User: The target is L-2,4-diaminobutyric acid acetyltransferase from Actinomycetes.

Target sequence: MWRIARDSQTLDLNSSYAYILFARDFASTCRVAVVDGEIAGFVIGYRRPETPDTVFVWQVAVDEAFRGLGLAGRMLDSLVEDGVADGSIRMLETTITDDNPASQRTFASFAARWGGASVTVRPLFERDHFPEEGEHEPEPLYEIGPLAAQH

Starting minibinder: MNLTVKKVENAKELLKIWEVLYEIYKNDLFGKREMSAQAGTRGLSKEQMLRFLEMMISMLEKAKEIEEALAAASQ

Here is the predicted structure of the unmutated complex.
Amino acid sequence: MWRIARDSQTLDLNSSYAYILFARDFASTCRVAVVDGEIAGFVIGYRRPETPDTVFVWQVAVDEAFRGLGLAGRMLDSLVEDGVADGSIRMLETTITDDNPASQRTFASFAARWGGASVTVRPLFERDHFPEEGEHEPEPLYEIGPLAAQH
Amino acid sequence: MNLTVKKVENAKELLKIWEVLYEIYKNDLFGKREMSAQAGTRGLSKEQMLRFLEMMISMLEKAKEIEEALAAASQ
Repeated sequence: MWRIARDSQTLDLNSSYAYILFARDFASTCRVAVVDGEIAGFVIGYRRPETPDTVFVWQVAVDEAFRGLGLAGRMLDSLVEDGVADGSIRMLETTITDDNPASQRTFASFAARWGGASVTVRPLFERDHFPEEGEHEPEPLYEIGPLAAQH
Repeated sequence: MNLTVKKVENAKELLKIWEVLYEIYKNDLFGKREMSAQAGTRGLSKEQMLRFLEMMISMLEKAKEIEEALAAASQ
């Protein structure tokens, strides 16, 4: 018996499971930087289901007030270090637009730190027949790997 | 100054991150953040992206409520 129904509340058990299941599994590939109790930055990512040794990084954000502390790099290193050590993570992927040189530098430095990993760039969704608006910048997929610990 | 980089451990913490992301998009704070990816956002207007983020936040609010209820029930 679900104990949540203790107030005769009708528990939507399938909905409850889905919400907490996604939150649990998604959180494992997220990182946060905290300075004096405030969020200074975060990484949101996930393991790719078809290639679970690949972590896809969807968002990286660092508050301008905390730039210069290497937070993006620290969060990315934290994201992969255990998995690289035990062999469960071999690749990192992300998309970086051409007009984002800060991200380009962040991920290039990351690749250098993790065994001088190769960085390969290809279009993520080149062909487009969705409702017409797809005329803006293509999203270049950066594939970074194989990742290796240094010594 | 006390700086920590840590794993996100529960839905409450995850919700806070998504709320910050929502504020970045809502208030056009992109120039004040390092942003690496916009996968799955190709062809989305700001309004469509905000709607997507609102849906994710709603899901995480429910996950947080459920996790807190489960923790209370196990005492």

Model: All structures and binding outcomes here come from computation, not measurement.

User: What do K7→D and I17→E do to the binder?

Model: Predicted affinity falls sharply, and no reliable pose emerges. K7 originally forms a salt bridge with target D82, while I17 rests on target V32, F42 and I44. The mutations probably set acid against acid and bury a charge.

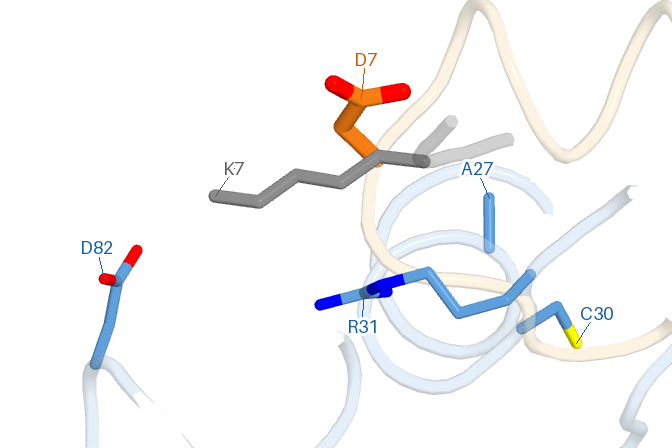
K7→D overlaid on the earlier pose near target R31 and D82, with the old side chain gray, the new orange and target residues blue. Throughout, dashed lines are the polar contacts of just the one model drawn; the text counts only contacts that most of the models share.

User: How about A11→M and K62→M?

Model: They are predicted to be harmless, but the incumbent stays. M11 reaches target A23, and M62 adds target W2 to its Y19 contact. Losses at binder V8 and L14 may offset this.

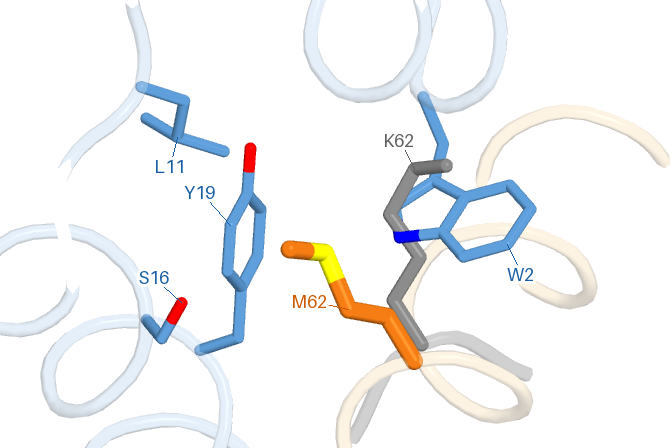
K62→M beside target W2 and Y19.

User: And I17→L with A69→L?

Model: This variant ranks worse. L17 keeps target V32 and F42 but loses I44, suggesting that isoleucine's branching fits better. Position 69 has no stable contact either way.

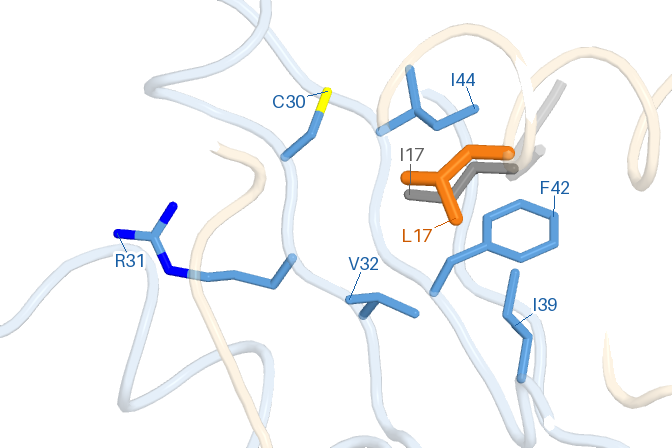
I17→L among target V32, F42 and I44.

User: What about L14→V and L53→Y?

Model: They are expected to reduce affinity greatly, leaving no dependable pose. Valine may be too short to span target A23, F26, A27 and C30 as L14 does. L53 only grazes target W58, so tyrosine might instead disturb the binder's fold.

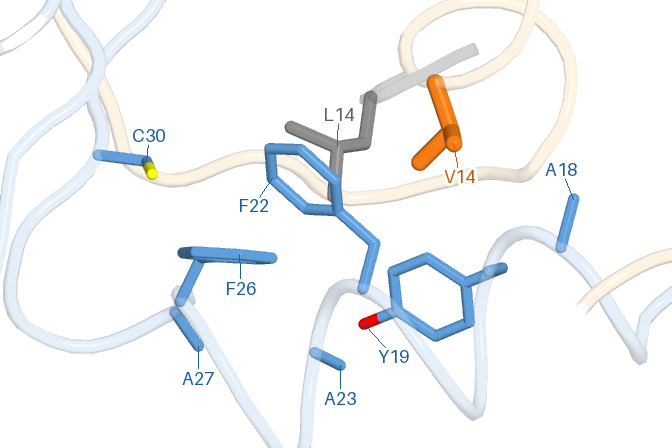
L14→V near target A23, F26, A27 and C30.

User: K7→F and A73→L?

Model: Predicted affinity falls. F7 still lies against target R31 but cannot form the salt bridge to D82, a possible cost. Position 73 makes no lasting contact before or after.

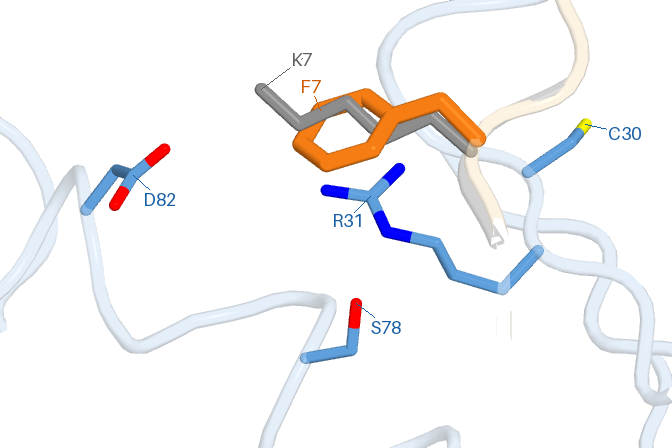
K7→F beside target R31 and D82.

User: What happens with W18→F and S36→L?

Model: The variant is predicted to bind far better and becomes the incumbent. In the first helix, F18 retains target F26, I44 and W58 with a smaller ring, perhaps fitting more easily. In the second strand, L36 gives up target F107 but gains packing against A102 and S103 and a backbone hydrogen bond with V60. Either mutation could be responsible.

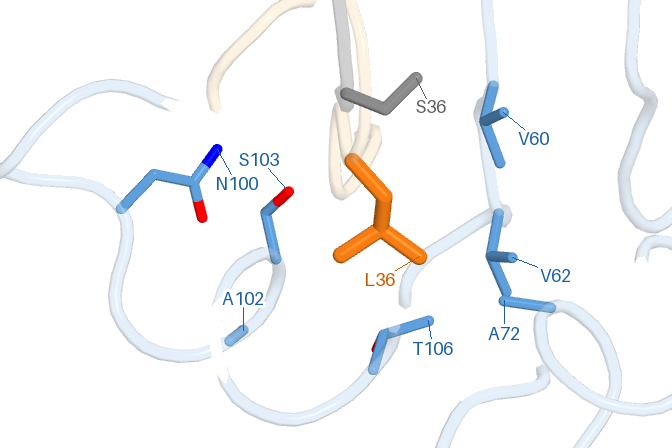
S36→L near target V60, A102 and S103.

User: On that background, V5→D and V8→Y?

Model: This ranks far worse, with no convincing pose. Aspartate likely suits the greasy contact with target A33, M75 and the stalk of R74 poorly. Tyrosine may crowd the spot where V8 bonds to the backbone of target C30.

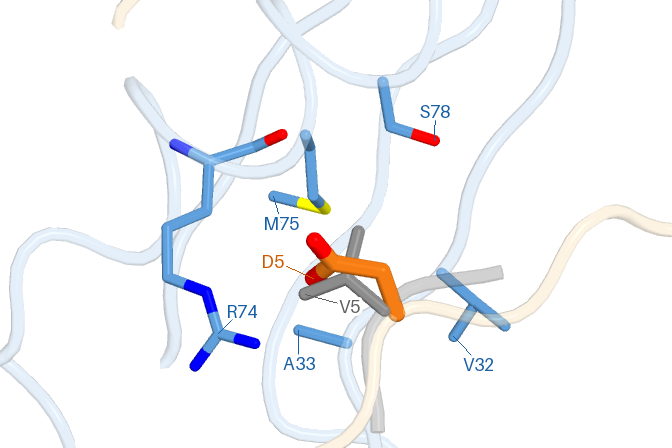
V5→D near target A33, R74 and M75.

User: L3→N with I66→Y?

Model: The pair is predicted to be harmful. Polar N3 loses leucine's hydrophobic contacts with target V35, L69 and L71. In the second helix, Y66 keeps target I20 but loses S16 and Y19.

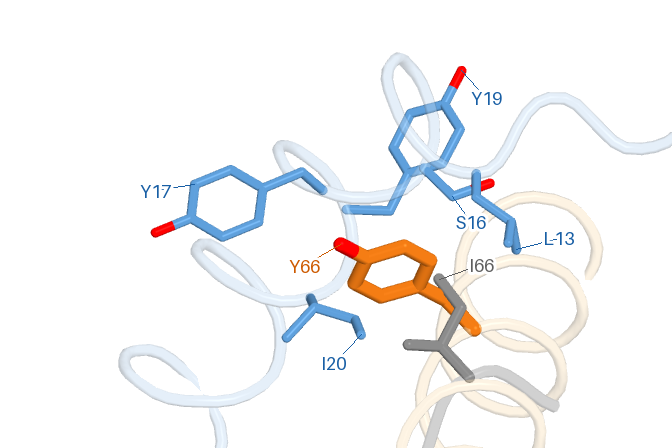
I66→Y beside target S16, Y19 and I20.

User: How do L53→G and I66→L fare?

Model: Predicted affinity falls steeply. L66 loses target Y19, and G53 loses a marginal touch on target W58. Such small changes hardly explain the drop; glycine may destabilize the binder's second helix.

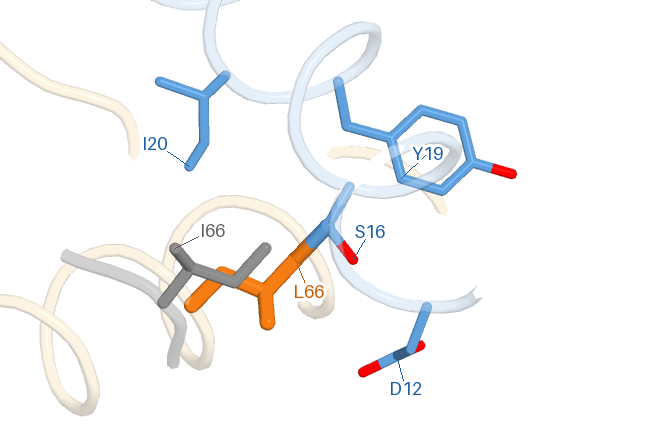
I66→L near target S16, Y19 and I20.

User: And T41→N with I66→R?

Model: The variant is predicted to bind worse. Loop residue T41 leans on target W58 and bonds through its backbone to E139, whereas N41 only hydrogen-bonds to W58. R66 loses target Y19, so either change could matter.

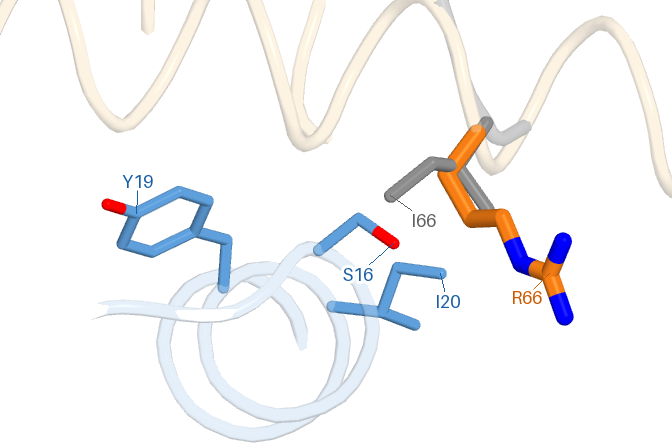
I66→R with target S16, Y19 and I20.

User: What about R33→Y and L36→S?

Model: Predicted affinity is about unchanged, and the incumbent stays. Y33 trades a salt bridge with target D63 for added packing on V62. S36 loses some packing but keeps the hydrogen bonds to target V60 and S103. This reversion suggests W18→F supplies much of the earlier gain, unless Y33 is compensating.

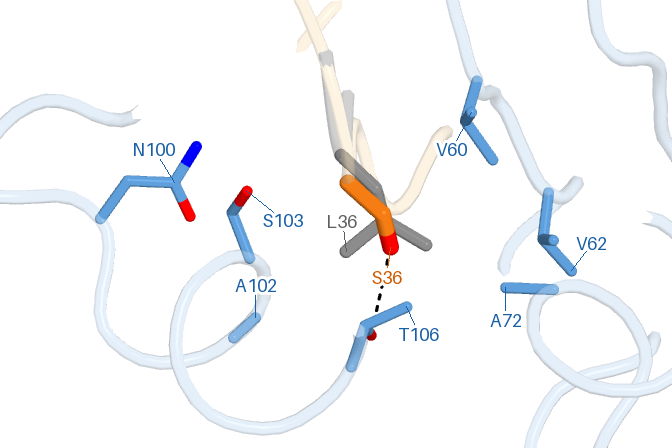
L36→S near target V60, A102 and S103.

User: E34→P and G43→H?

Model: Together they are expected to enhance affinity, and both carry forward. P34 keeps the backbone bond with target V62 and adds contact with E64, possibly while stiffening its loop. H43 settles against target H136, which glycine only brushes. Binder Y25 and M35 also gain contacts with target Q59.

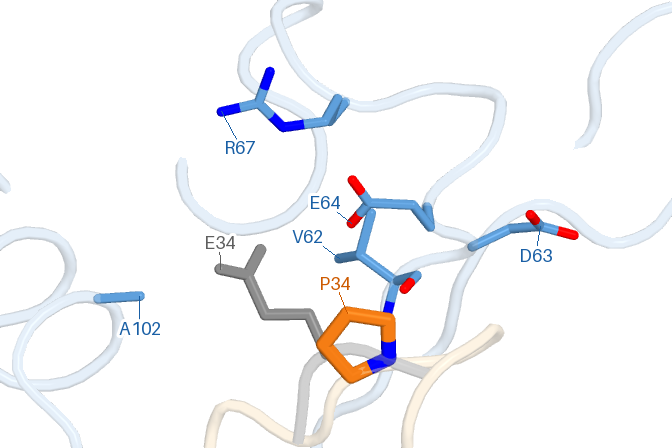
E34→P beside target V62, D63 and E64.

User: From there, L21→I and H43→N?

Model: This ranks far worse and yields no trustworthy pose. L21 sits against target F42, W58 and Q59, where branching nearer the backbone may fit badly. Asparagine also removes the ring that meets target H136.

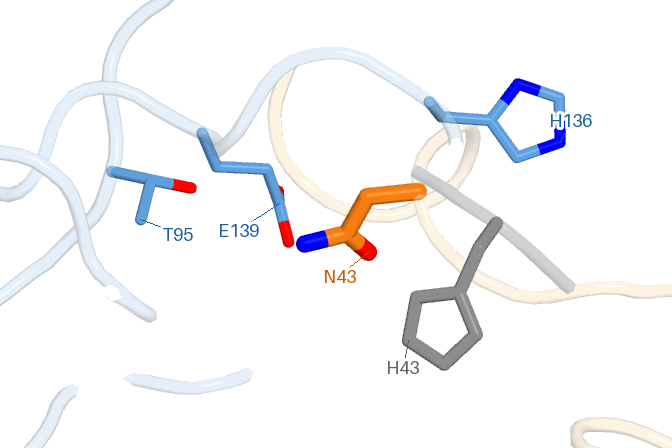
H43→N overlaid on the earlier pose, near target H136 and E139.

User: What do A39→Q and R42→Y do?

Model: They are predicted to be very harmful. A39 tucks against target F56, W58, T94 and T95 and bonds to W58's backbone. Glutamine loses nearly all of this, probably for lack of room. Y42 adds target E137 and P138, apparently without making up the difference.

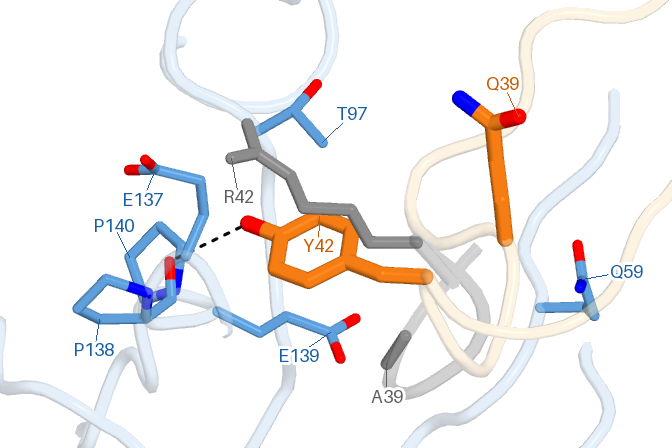
A39→Q and R42→Y near target Q59, E137, P138 and E139, with the old binder overlaid on the new pose.

User: V5→I and G40→Q?

Model: Predicted affinity falls a long way, and the binder shifts. I5 keeps valine's partners, but Q40 loses the backbone bond to target E139. The loop may need glycine's flexibility, though this pair cannot establish that.

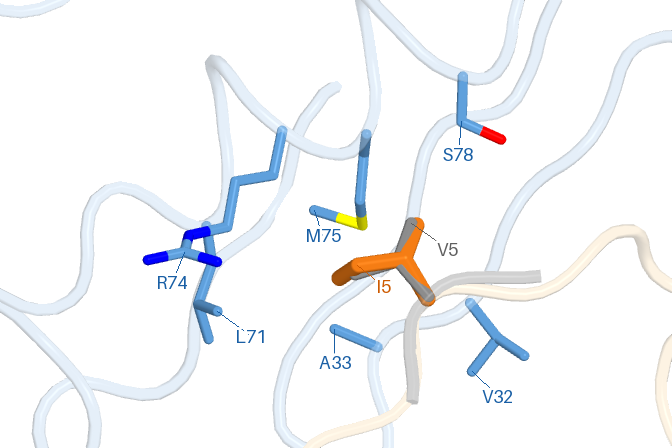
V5→I among target A33, R74 and M75.

User: How about N2→S with V20→I?

Model: The variant ranks about level, so neither mutation is kept. S2 preserves the bonds to target D36, which use the binder's backbone. Binder I20 adds target I39 alongside F42, while binder I17 loses target V32.

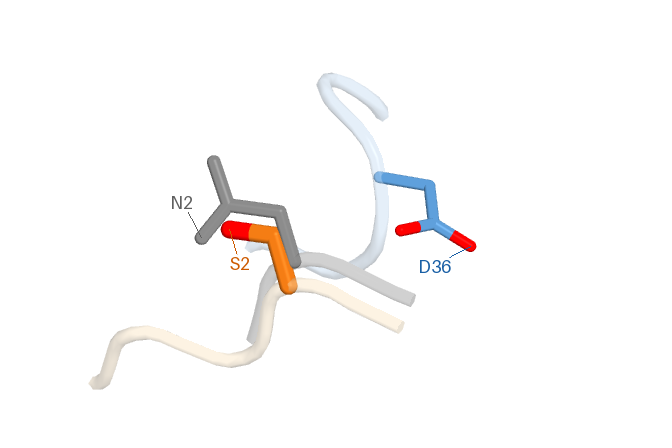
N2→S beside target D36.

User: P34→V and L36→F?

Model: These are expected to reduce affinity. F36 reaches target A72 but loses its backbone bond with V60. The bonds to target V62 and E64 each move along one binder residue, suggesting a less favorable alignment.

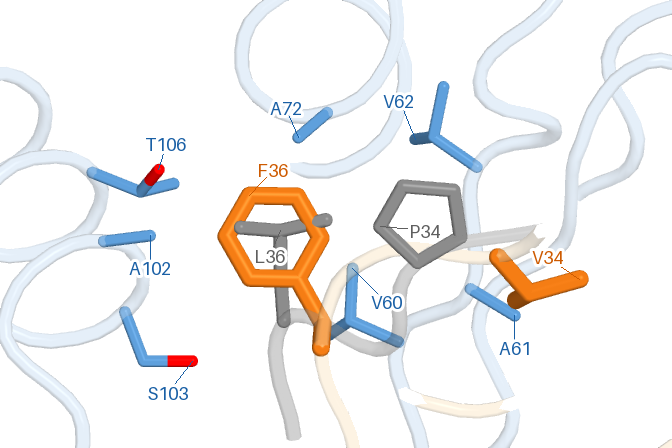
L36→F and P34→V near target V60, A61, V62 and A72.

User: And K7→T with L53→H?

Model: This is predicted to bind far worse, without a settled pose. Threonine may not reach target S28 and R31 as K7 does. Every variant replacing L53 fares very badly, hinting at a structural role, though each carries another mutation.

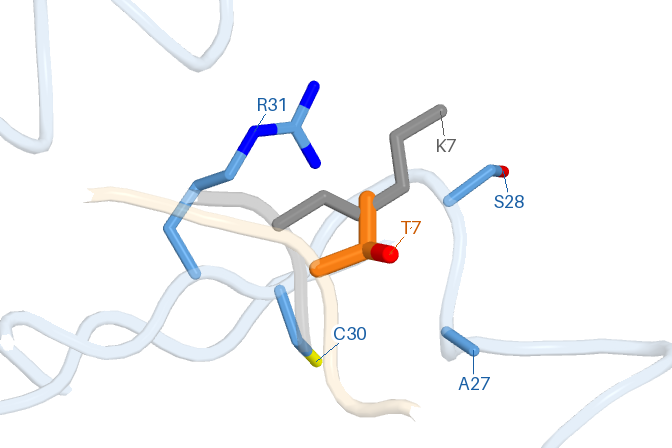
K7→T near target S28 and R31.

User: What about L3→I and V5→F?

Model: The pair ranks worse. Target L71 loses contact with binder position 3 and meets F5 instead. The larger ring may strain the first strand, but the contacts give no clear cause.

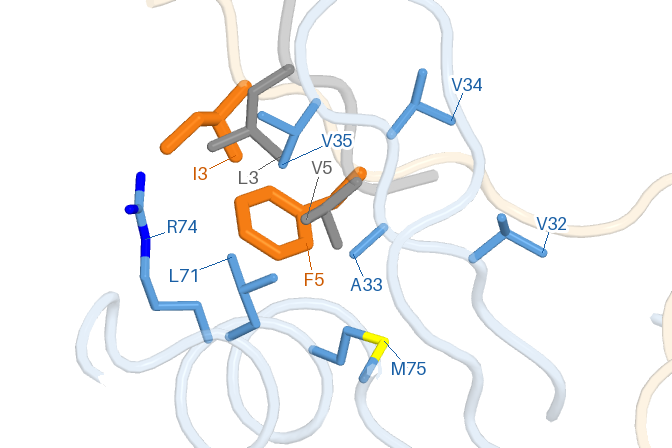
V5→F and L3→I near target V35, L71 and M75.

User: Which design ranks best overall?

Model: The incumbent carrying W18→F, E34→P, S36→L and G43→H, which is predicted to bind far better than the start: MNLTVKKVENAKELLKIFEVLYEIYKNDLFGKRPMLAQAGTRHLSKEQMLRFLEMMISMLEKAKEIEEALAAASQ

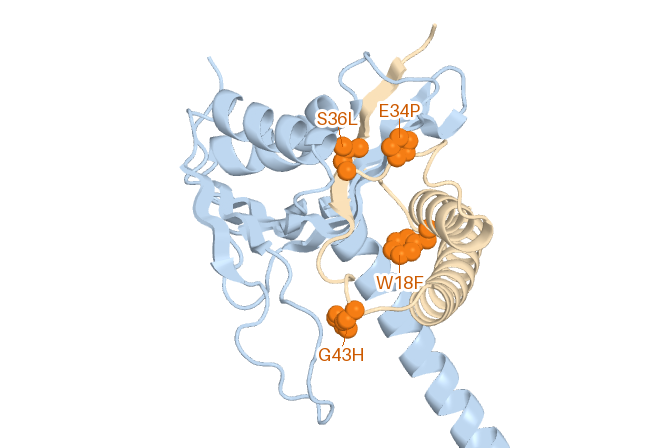
The whole final complex, with the target pale blue, the binder pale orange and mutated side chains as orange spheres.

User: What does this target want from a binder?

Model: The predictions favor two stretches of backbone pairing supported by well-fitted hydrophobic side chains. Along target C30 to D36, the binder uses aliphatic L3, V5 and V8, with lysine at 7. Along target W58 to E64, it uses P34, leucine or serine at 36, and a small A39. The loop beyond meets target E139 through G40, T41 and R42, and target H136 through H43.

In the first helix, binder L14, I17, F18 and L21 cover the nonpolar surface around target F26, F42, I44 and W58. In the second, the favored design keeps L53, perhaps for the fold, and I66 against target S16 and I20.

Because mutations come in pairs, individual preferences remain inferences. Still, the predictions argue against charged or polar residues at hydrophobic contacts, altered branching in the first helix's packed leucines and isoleucine, and extra bulk at binder positions 5, 8, 39 and 40.